Mutations in a nanobody designed against translation initiation factor IF-3

An isoleucine, exposed on a helix among charged side chains, marked the site chosen on translation initiation factor IF-3 from Enterobacteriaceae. With nearby leucines, it offered the binder, a nanobody (VHH), a small hydrophobic surface bordered by acidic and basic residues. All structures and binding changes described here were computed, and none was measured.

Target sequence: MKATIQVKLRSLIRFLEEGDKAKITLRFRGREMAHQQIGMEVLNRVKDDLQELAVVESFPTKIEGRQMIMVLAPKKKQ

Starting nanobody sequence: QVQLVESGGGSAQPGGSLRLSCAVSGSTSDILYAGWFRQAPGKQRELVARIFAESGRTNYADSVKGRFTISRDNGWNTVYLQSNSLKPEDSAVYYCNVRRINDSGTRLENYWGQGTQVTVSS

Co-folded model of the target and the binder:
């Protein structure tokens, strides 16, 4: 759990620092489809954590096709 | 837990230089990036410089490009800001900032130092 989550955050930051957009996809199966609120909380947490590096280009309003997708764009290129 | 202590501030003449240091203690292995911010009286705190741990890439505010250099030692025990060609407009409290991933890997932690005053006389 801990190491897997650390790798995800490190990868998102790497994309953003390189000037690339970061696409965060949450996938839901079976019982997890009922957890739209949990998915929104996870995406909001990532958005808030990365607000110094990124702006939200696309934020989902609901689960579509068993997934929720958020797209972050880097604030500036250096 | 991470603790940050800035040093190296003080008074300078226009055109002078100061080297700011940020001593980083605690868990340095999970640092993702560090930076320097500054805040002058009546103004919002602004990013001055940032350095990413893994790539070593840097970002600078336009107002300091070519004059300031952020760096760090290999162990991330100290983060530096070499501030050259100082101007009265650079006068502010300078804060060290470190962002690291928390122990569970679920959040990005945000640490600040106490600040060090830089005053450039007119």
């Amino acid at each position: 759990m801990k190491a897997t989550i650390q790798v995800k955050l490190r990868s998102l930051i790497r994309f953003l620092e390189e000037g690339d957009k970061a696409k965060i996809t949450l996938r839901f199966r079976g019982r997890e489809m009922a957890h739209q609120q949990i998915g929104m909380e996870v995406l909001n947490r990532v958005k808030d954590d990365l607000q110094e590096l990124a702006v939200v280009e696309s934020f989902p309003t609901k689960i579509e096709g068993r997934q929720m997708i958020m797209v972050l764009a880097p604030k500036k290129k250096q | 837990q991470v603790q940050l202590v800035e040093s190296g501030g003080g008074s300078a003449q226009p055109g002078g230089s100061l080297r700011l240091s940020c001593a980083v203690s605690g868990s340095t292995s999970d640092i993702l990036y560090a930076g320097w911010f500054r805040q002058a009286p009546g103004k919002q705190r602004e990013l001055v410089a940032r350095i990413f741990a893994e790539s070593g890439r840097t970002n600078y505010a336009d107002s300091v490009k070519g004059r300031f250099t952020i760096s760090r030692d290999n162990g991330w025990n100290t983060v530096y800001l070499q501030s050259n060609s100082l101007k009265p407009e650079d006068s502010a409290v300078y804060y060290c900032n470190v962002r690291r991933i928390n122990d569970s890997g679920t959040r990005l932690e945000n640490y600040w130092g106490q600040g060090t005053q830089v005053t450039v006389s007119s």

Residues were numbered sequentially along each chain, without an antibody numbering scheme. In the starting model, that isoleucine, target I13, lay against binder L32 in CDR1, F52 in CDR2 and L108 in CDR3. Binder Y33, R50 and F52 gathered around target L53, and binder I101 rested on target L9. Salt bridges joined binder D30, E54, R99 and R107 to target R10, R14, E52 and D49, respectively. Each candidate carried mutations in the nanobody and was compared with the baseline from which it was made, the best design up to that point.

The combination of F52Y and R107H was predicted to be a setback. In the baseline, binder F52 had packed against target I13, E17 and L53, while binder R107 had formed a salt bridge with target D49. The candidate could not be placed on the target with confidence, so its contacts were unknown. A mostly neutral histidine may have lost the charge pairing, or the tyrosine hydroxyl may have fitted poorly, but the effects could not be separated. Neither mutation was kept.

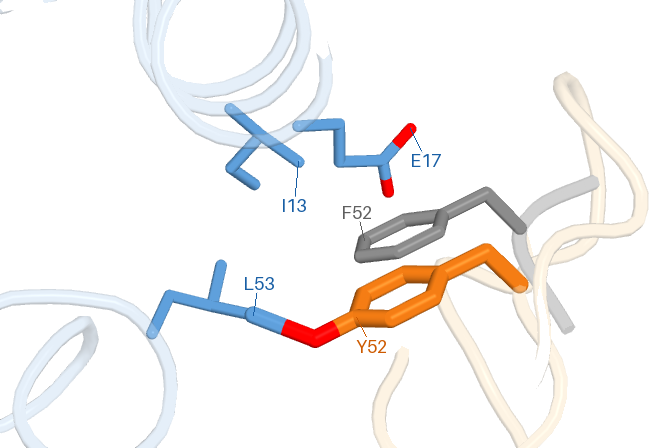
Binder mutation F52Y, with the old side chain in gray, the new one in orange, and target I13, E17 and L53 in blue. Here and below, any dashes link polar atoms that lie close in one sampled model; the discussion ignores those that don't recur across predictions.

The N59V variant was modelled to bind the target about as tightly as the baseline. Binder N59, in CDR2, had only grazed target Q78, and the valine made no lasting contact. The pose shifted, bringing binder I101 against target I13 and adding backbone hydrogen bonds from binder S104 and G105 to target K8 and L9. Binder L32, R50 and F52 meanwhile lost their packing on target R10, L53 and I13, respectively. These changes may have offset each other, and the starting design remained the baseline.

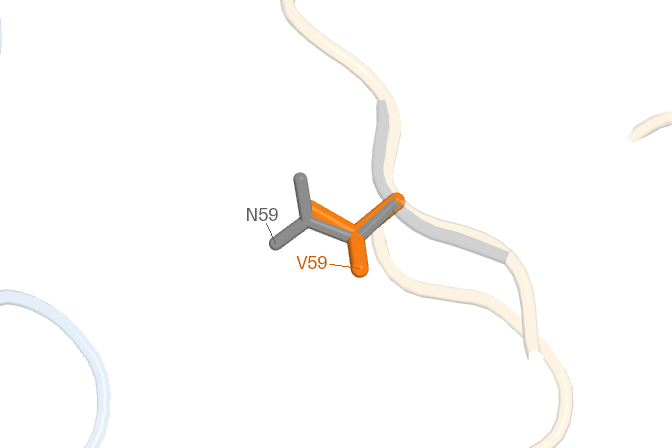
Binder mutation N59V, with the old binder laid onto the new pose and no target residue near enough to be drawn.

Engineered into the baseline together, R57K and I101L tightened predicted binding. In CDR2, binder R57 had only brushed target E17 and E18, whereas the lysine settled against E17. In CDR3, the leucine kept the isoleucine's contact with target L9 and also reached target R10, which gained a salt bridge with binder E54. Leucine branches farther from the backbone than isoleucine and may have fitted this surface better, while lysine retained a positive charge beside an acidic residue. Neither could be credited alone, and both were carried forward.

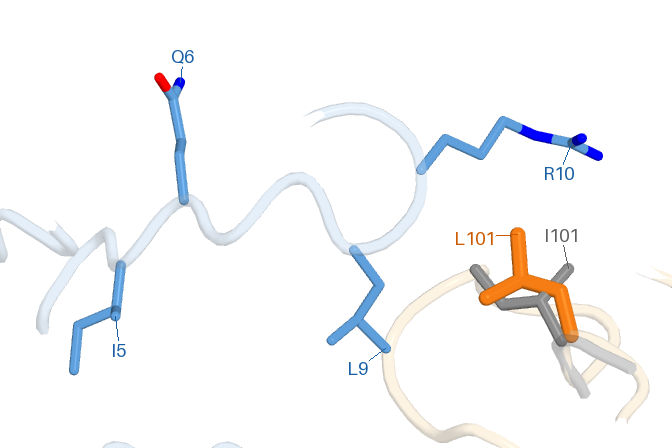
Binder mutation I101L beside target I5, Q6, L9 and R10.

As a result of N59W and R99Y, computed affinity decreased. The tryptophan reached target Q78, which the asparagine had not steadily touched. Binder R99, in CDR3, had made a salt bridge with target E52 and a hydrogen bond to the backbone of target D49, but the tyrosine merely lay against E52. Binder Y33 also lost its hydrogen bond to that glutamate. Removing a positive charge from this acidic patch seemed the likelier cause, although R99Y was not tested alone. The pair was discarded.

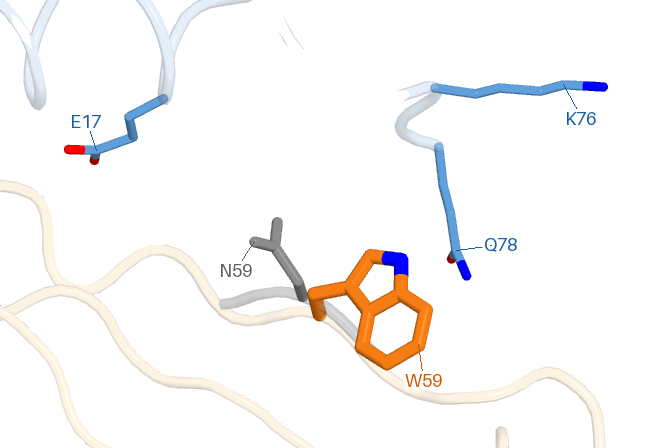
Binder mutation N59W with target E17, K76 and Q78.

Y33F combined with E54R was a likely improvement, according to the prediction. Binder Y33 had hydrogen-bonded to target E52 and touched L53; the phenylalanine, lacking the hydroxyl, packed against E52 instead. Binder E54 had paired with target R10 and R14, whereas the arginine formed a salt bridge with target E18 and lay along R14 despite their like charges. Elsewhere, binder T106 gained contact with target Q6, and binder L32 left target I13. This mixture of gains and losses did not reveal which mutation helped. Both entered the baseline.

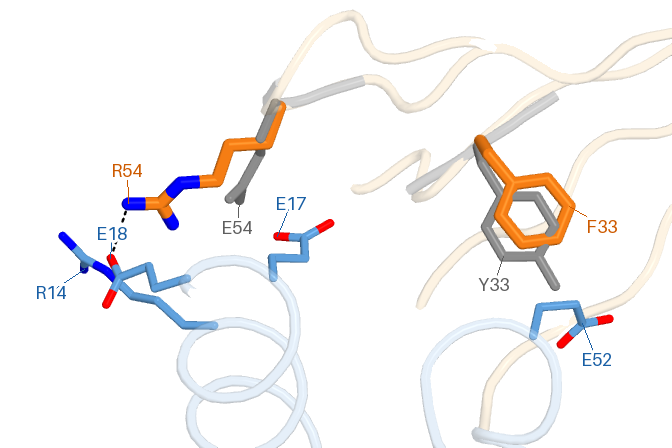
Binder mutations E54R and Y33F with target R14, E17, E18 and E52, the old binder laid onto the new pose.

The complex of the target with the T28I variant was expected to be about as tight as the baseline complex. Neither threonine nor isoleucine at this CDR1 position made a persistent contact with the target, so the added hydrophobic surface presumably had nothing to act on. The mutation was not retained.

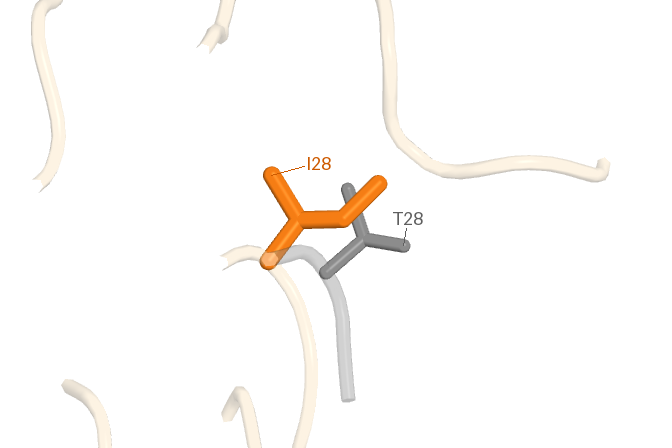
Binder mutation T28I, with no target residue close enough to be drawn.

Introduced into the baseline, L32A strengthened modelled binding. Binder L32 had by then come to rest on target L53, and the alanine made only a glancing contact with target I13. The contacts did not explain the gain. One possibility was that the smaller side chain relieved crowding between CDR1 and the hydrophobic patch. Because it was the only mutation, the predicted benefit could be assigned to L32A, which was carried forward.

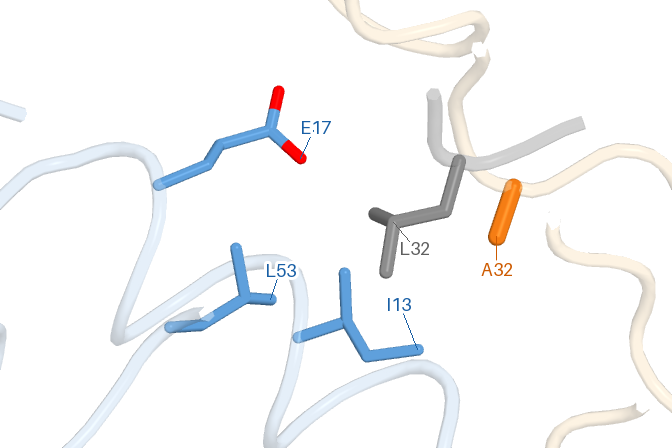
Binder mutation L32A near target I13, E17 and L53.

With N59Y, predicted affinity held. The asparagine had no stable partner, whereas the tyrosine lay against target K77 and Q78 at the end of the chain. At the same time, binder F33 lost its packing on target I13, and binder R50 its packing on target E52. Contact with a chain end, which is often mobile, may have been worth little, or the losses may have cancelled it. The baseline kept N59.

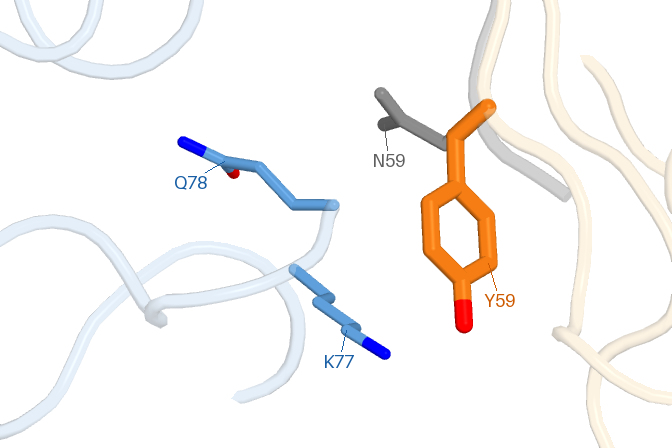
Binder mutation N59Y beside target K77 and Q78.

F52W was predicted to make little difference. The tryptophan packed against target E17 and L53, as the phenylalanine had. Around it, target I13 gained contact with binder A32 and L101 but lost binder F33, and binder R50 no longer packed on target E52 and L53. The site appeared to accommodate a larger aromatic ring by redistributing contacts, without net benefit, and F52 was retained.

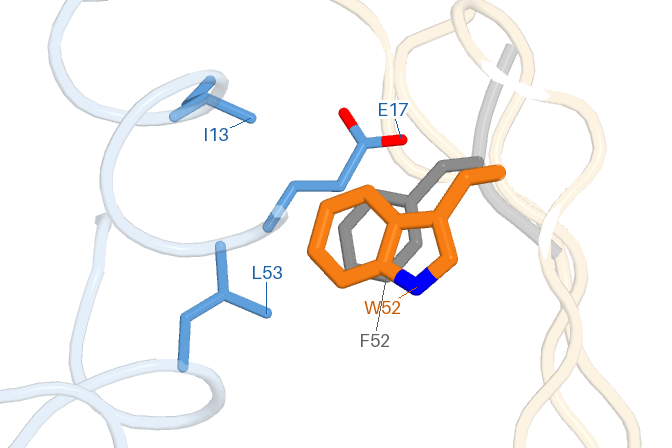
Binder mutation F52W with target I13, E17 and L53.

The variant carrying F33V and L108H was computed to bind far less tightly than the baseline. Binder F33 had covered target I13, E52 and L53, while binder L108 had packed on target I13 and D49 and made a backbone hydrogen bond to D49. No reliable pose emerged for the candidate. Shrinking one hydrophobic side chain and making the other polar plausibly uncovered target I13, although the share of each was unknown. Both mutations were dropped.

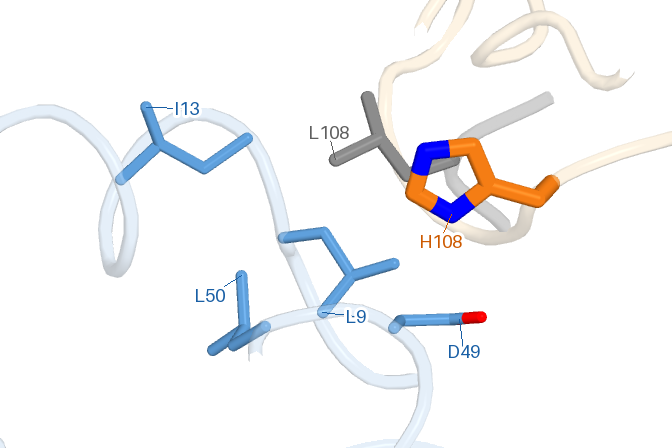
Binder mutation L108H among target L9, I13, D49 and L50.

Built into the baseline together, R107G and L108Y greatly loosened predicted binding. These adjacent CDR3 residues had both engaged target D49, the arginine through a salt bridge and the leucine through packing and its backbone. The variant's position on the target was too uncertain to assign contacts. Glycine could not supply the charge and may have made the loop more flexible, while tyrosine may have been too bulky for the leucine's place beside target I13. The baseline was unchanged.

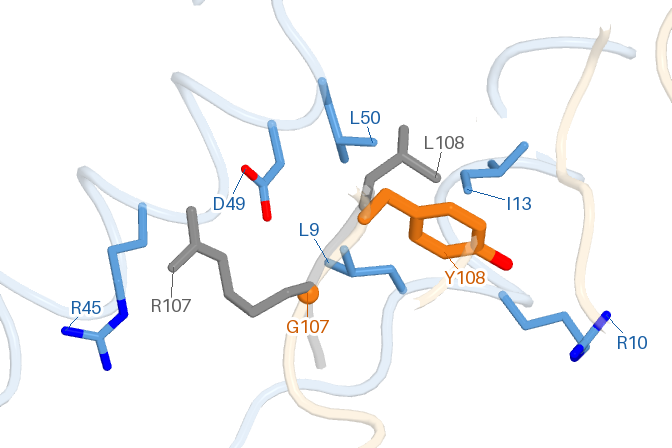
Binder mutations L108Y and R107G, with the variant laid onto the earlier design's pose beside target L9, R10, I13, R45, D49 and L50.

As a result of F52L, modelled affinity fell. The leucine kept the phenylalanine's contact with target E17 but no longer reached L53. Also lost were the packing of binder F33 on target I13, the salt bridge from binder R50 to target E52, and the hydrogen bond from binder S55 to target E17. Since tryptophan had been tolerated, the result suggested that spanning E17 and L53 took the reach of an aromatic ring, and that hydrophobicity alone was insufficient. The mutation was rejected.

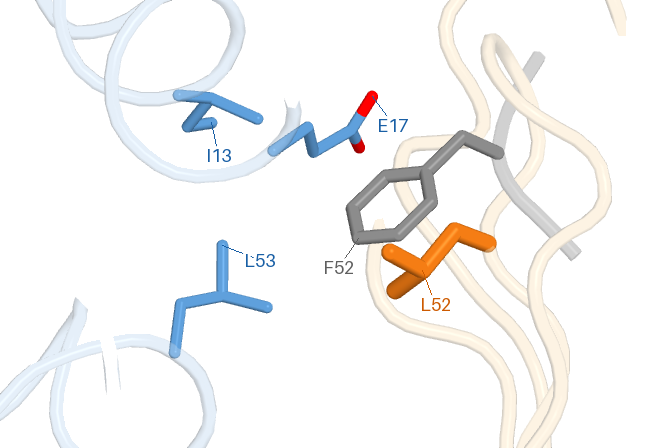
Binder mutation F52L with target I13, E17 and L53.

F33L together with L101N was a predicted step backward. Where binder F33 had packed on target I13, E52 and L53, the leucine only skimmed L53. The asparagine at binder position 101 stayed against target R10 but lost L9. Binder R50 traded its salt bridge and packing with target E52 for a hydrogen bond to that residue's backbone, and binder R99 and T106 gained packing on target E52 and K8, respectively. Both mutations reduced hydrophobic contact, so either could have been responsible, and neither was kept.

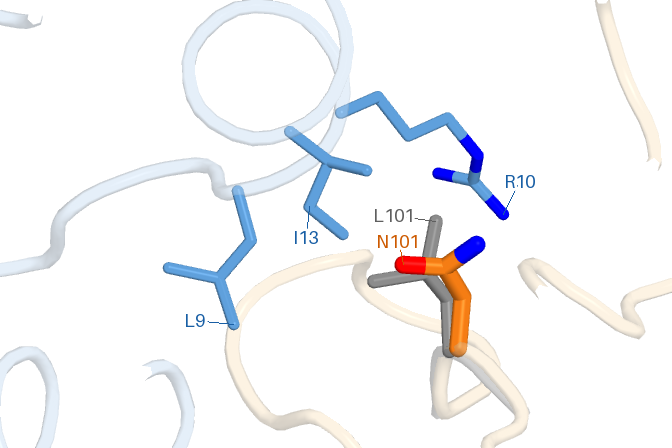
Binder mutation L101N beside target L9, R10 and I13.

The R107W variant was expected to bind the target less tightly than the baseline. Binder R107 had lain against target R45, close to its like charge, while forming a salt bridge with target D49. Tryptophan preserved the packing on R45 and removed the repulsion, but gave up the salt bridge. The attraction to D49 apparently outweighed the cost of the neighboring positive charge, and the arginine stayed.

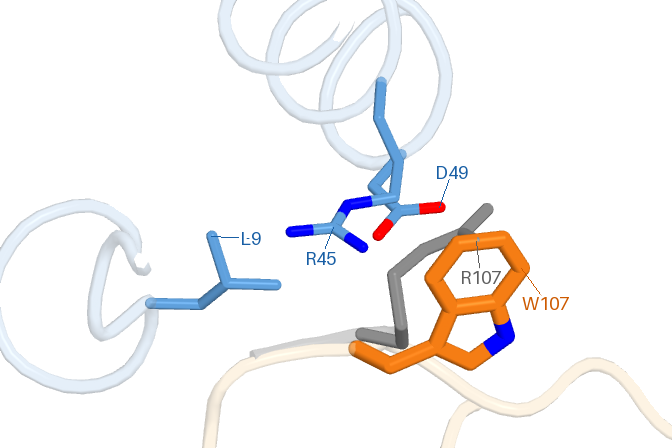
Binder mutation R107W with target L9, R45 and D49.

Placed in the baseline, L101Y preserved computed binding. The tyrosine kept the leucine's contacts with target L9 and R10 and extended to I13, while binder R107 gained packing on target D49. In exchange, binder F33 left target I13, binder R50 stopped packing on target E52, and binder R99 lost its hydrogen bond to the target D49 backbone. The ring seemed to take over contact from its neighbors without adding much overall, and it was not adopted.

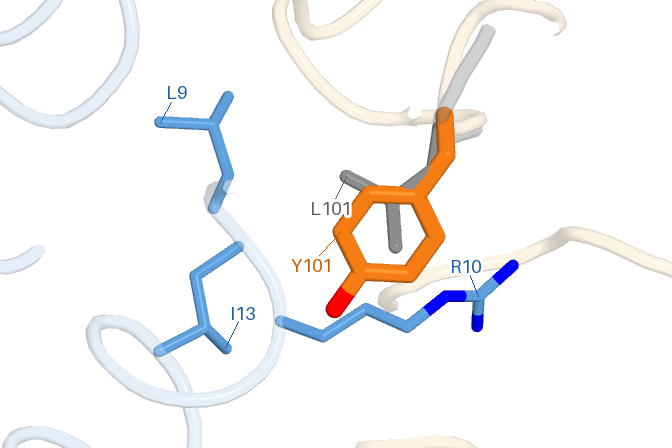
Binder mutation L101Y beside target L9, R10 and I13.

With R50G, predicted affinity dropped sharply. Binder R50, in CDR2, had packed against target E52 and L53 and formed a salt bridge with E52, whereas glycine had no consistent contact. Binder F33 also lost target I13 and E52, and binder R99 lost its hydrogen bond to the target D49 backbone. New packing of binder F37 and R99 on target E52 did not compensate. The arginine probably supplied both a complementary charge and support for the adjacent side chains, and it was retained.

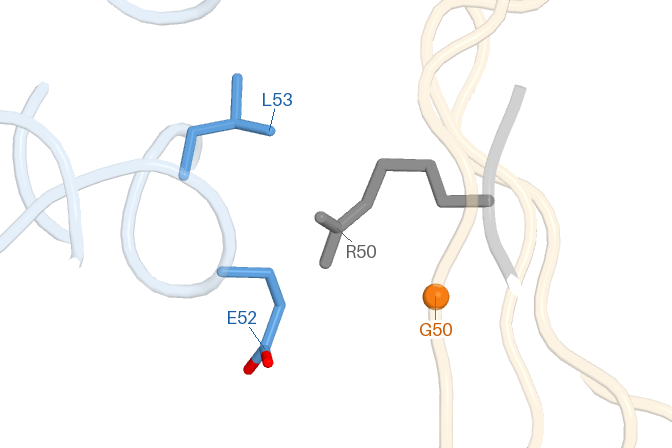
Binder mutation R50G with target E52 and L53.

The best design overall carried L32A, Y33F, E54R, R57K and I101L, and it was predicted to bind far better than the starting nanobody, with a confidently modelled interface.

Final nanobody sequence: QVQLVESGGGSAQPGGSLRLSCAVSGSTSDIAFAGWFRQAPGKQRELVARIFARSGKTNYADSVKGRFTISRDNGWNTVYLQSNSLKPEDSAVYYCNVRRLNDSGTRLENYWGQGTQVTVSS

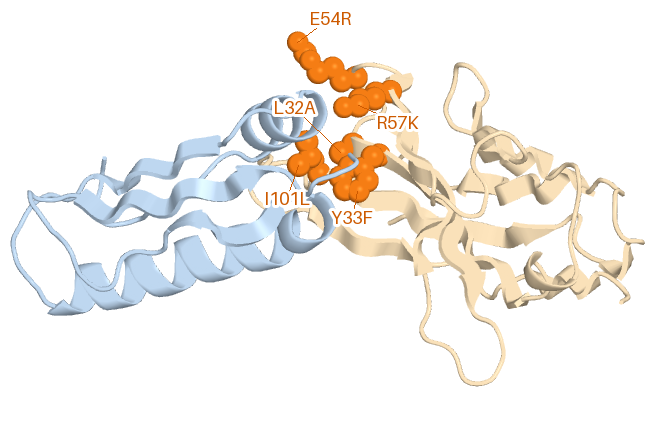
The whole final complex, with the target in pale blue, the binder in pale orange, and the side chains changed by L32A, Y33F, E54R, R57K and I101L as orange spheres.

Taken together, the predictions favored a binder that covered target L9, I13 and L53 with well-fitted hydrophobic side chains. On the binder, this meant phenylalanine at 33, phenylalanine or tryptophan at 52, leucine or tyrosine at 101, and leucine at 108, although positions 33 and 108 were only ever changed alongside another residue. More bulk was not always better, since alanine was preferred to leucine at binder position 32.

Around that patch, the predictions favored arginines at binder positions 50, 99 and 107, facing target E52 and D49, with the clearest evidence for 50 and 107. The final model also paired binder D30 with target R10, hydrogen-bonded binder S55 and K57 to target E17, and joined the backbone of binder S104 and G105 to target K8 and L9. Single mutations at the peripheral binder positions 28 and 59 brought no predicted gain. The changes to avoid were removing an arginine from the acidic patch, replacing the aromatic rings at binder positions 33 and 52 with smaller aliphatic groups, and, more tentatively, placing a small polar residue at 101 or a polar or bulky ring at 108.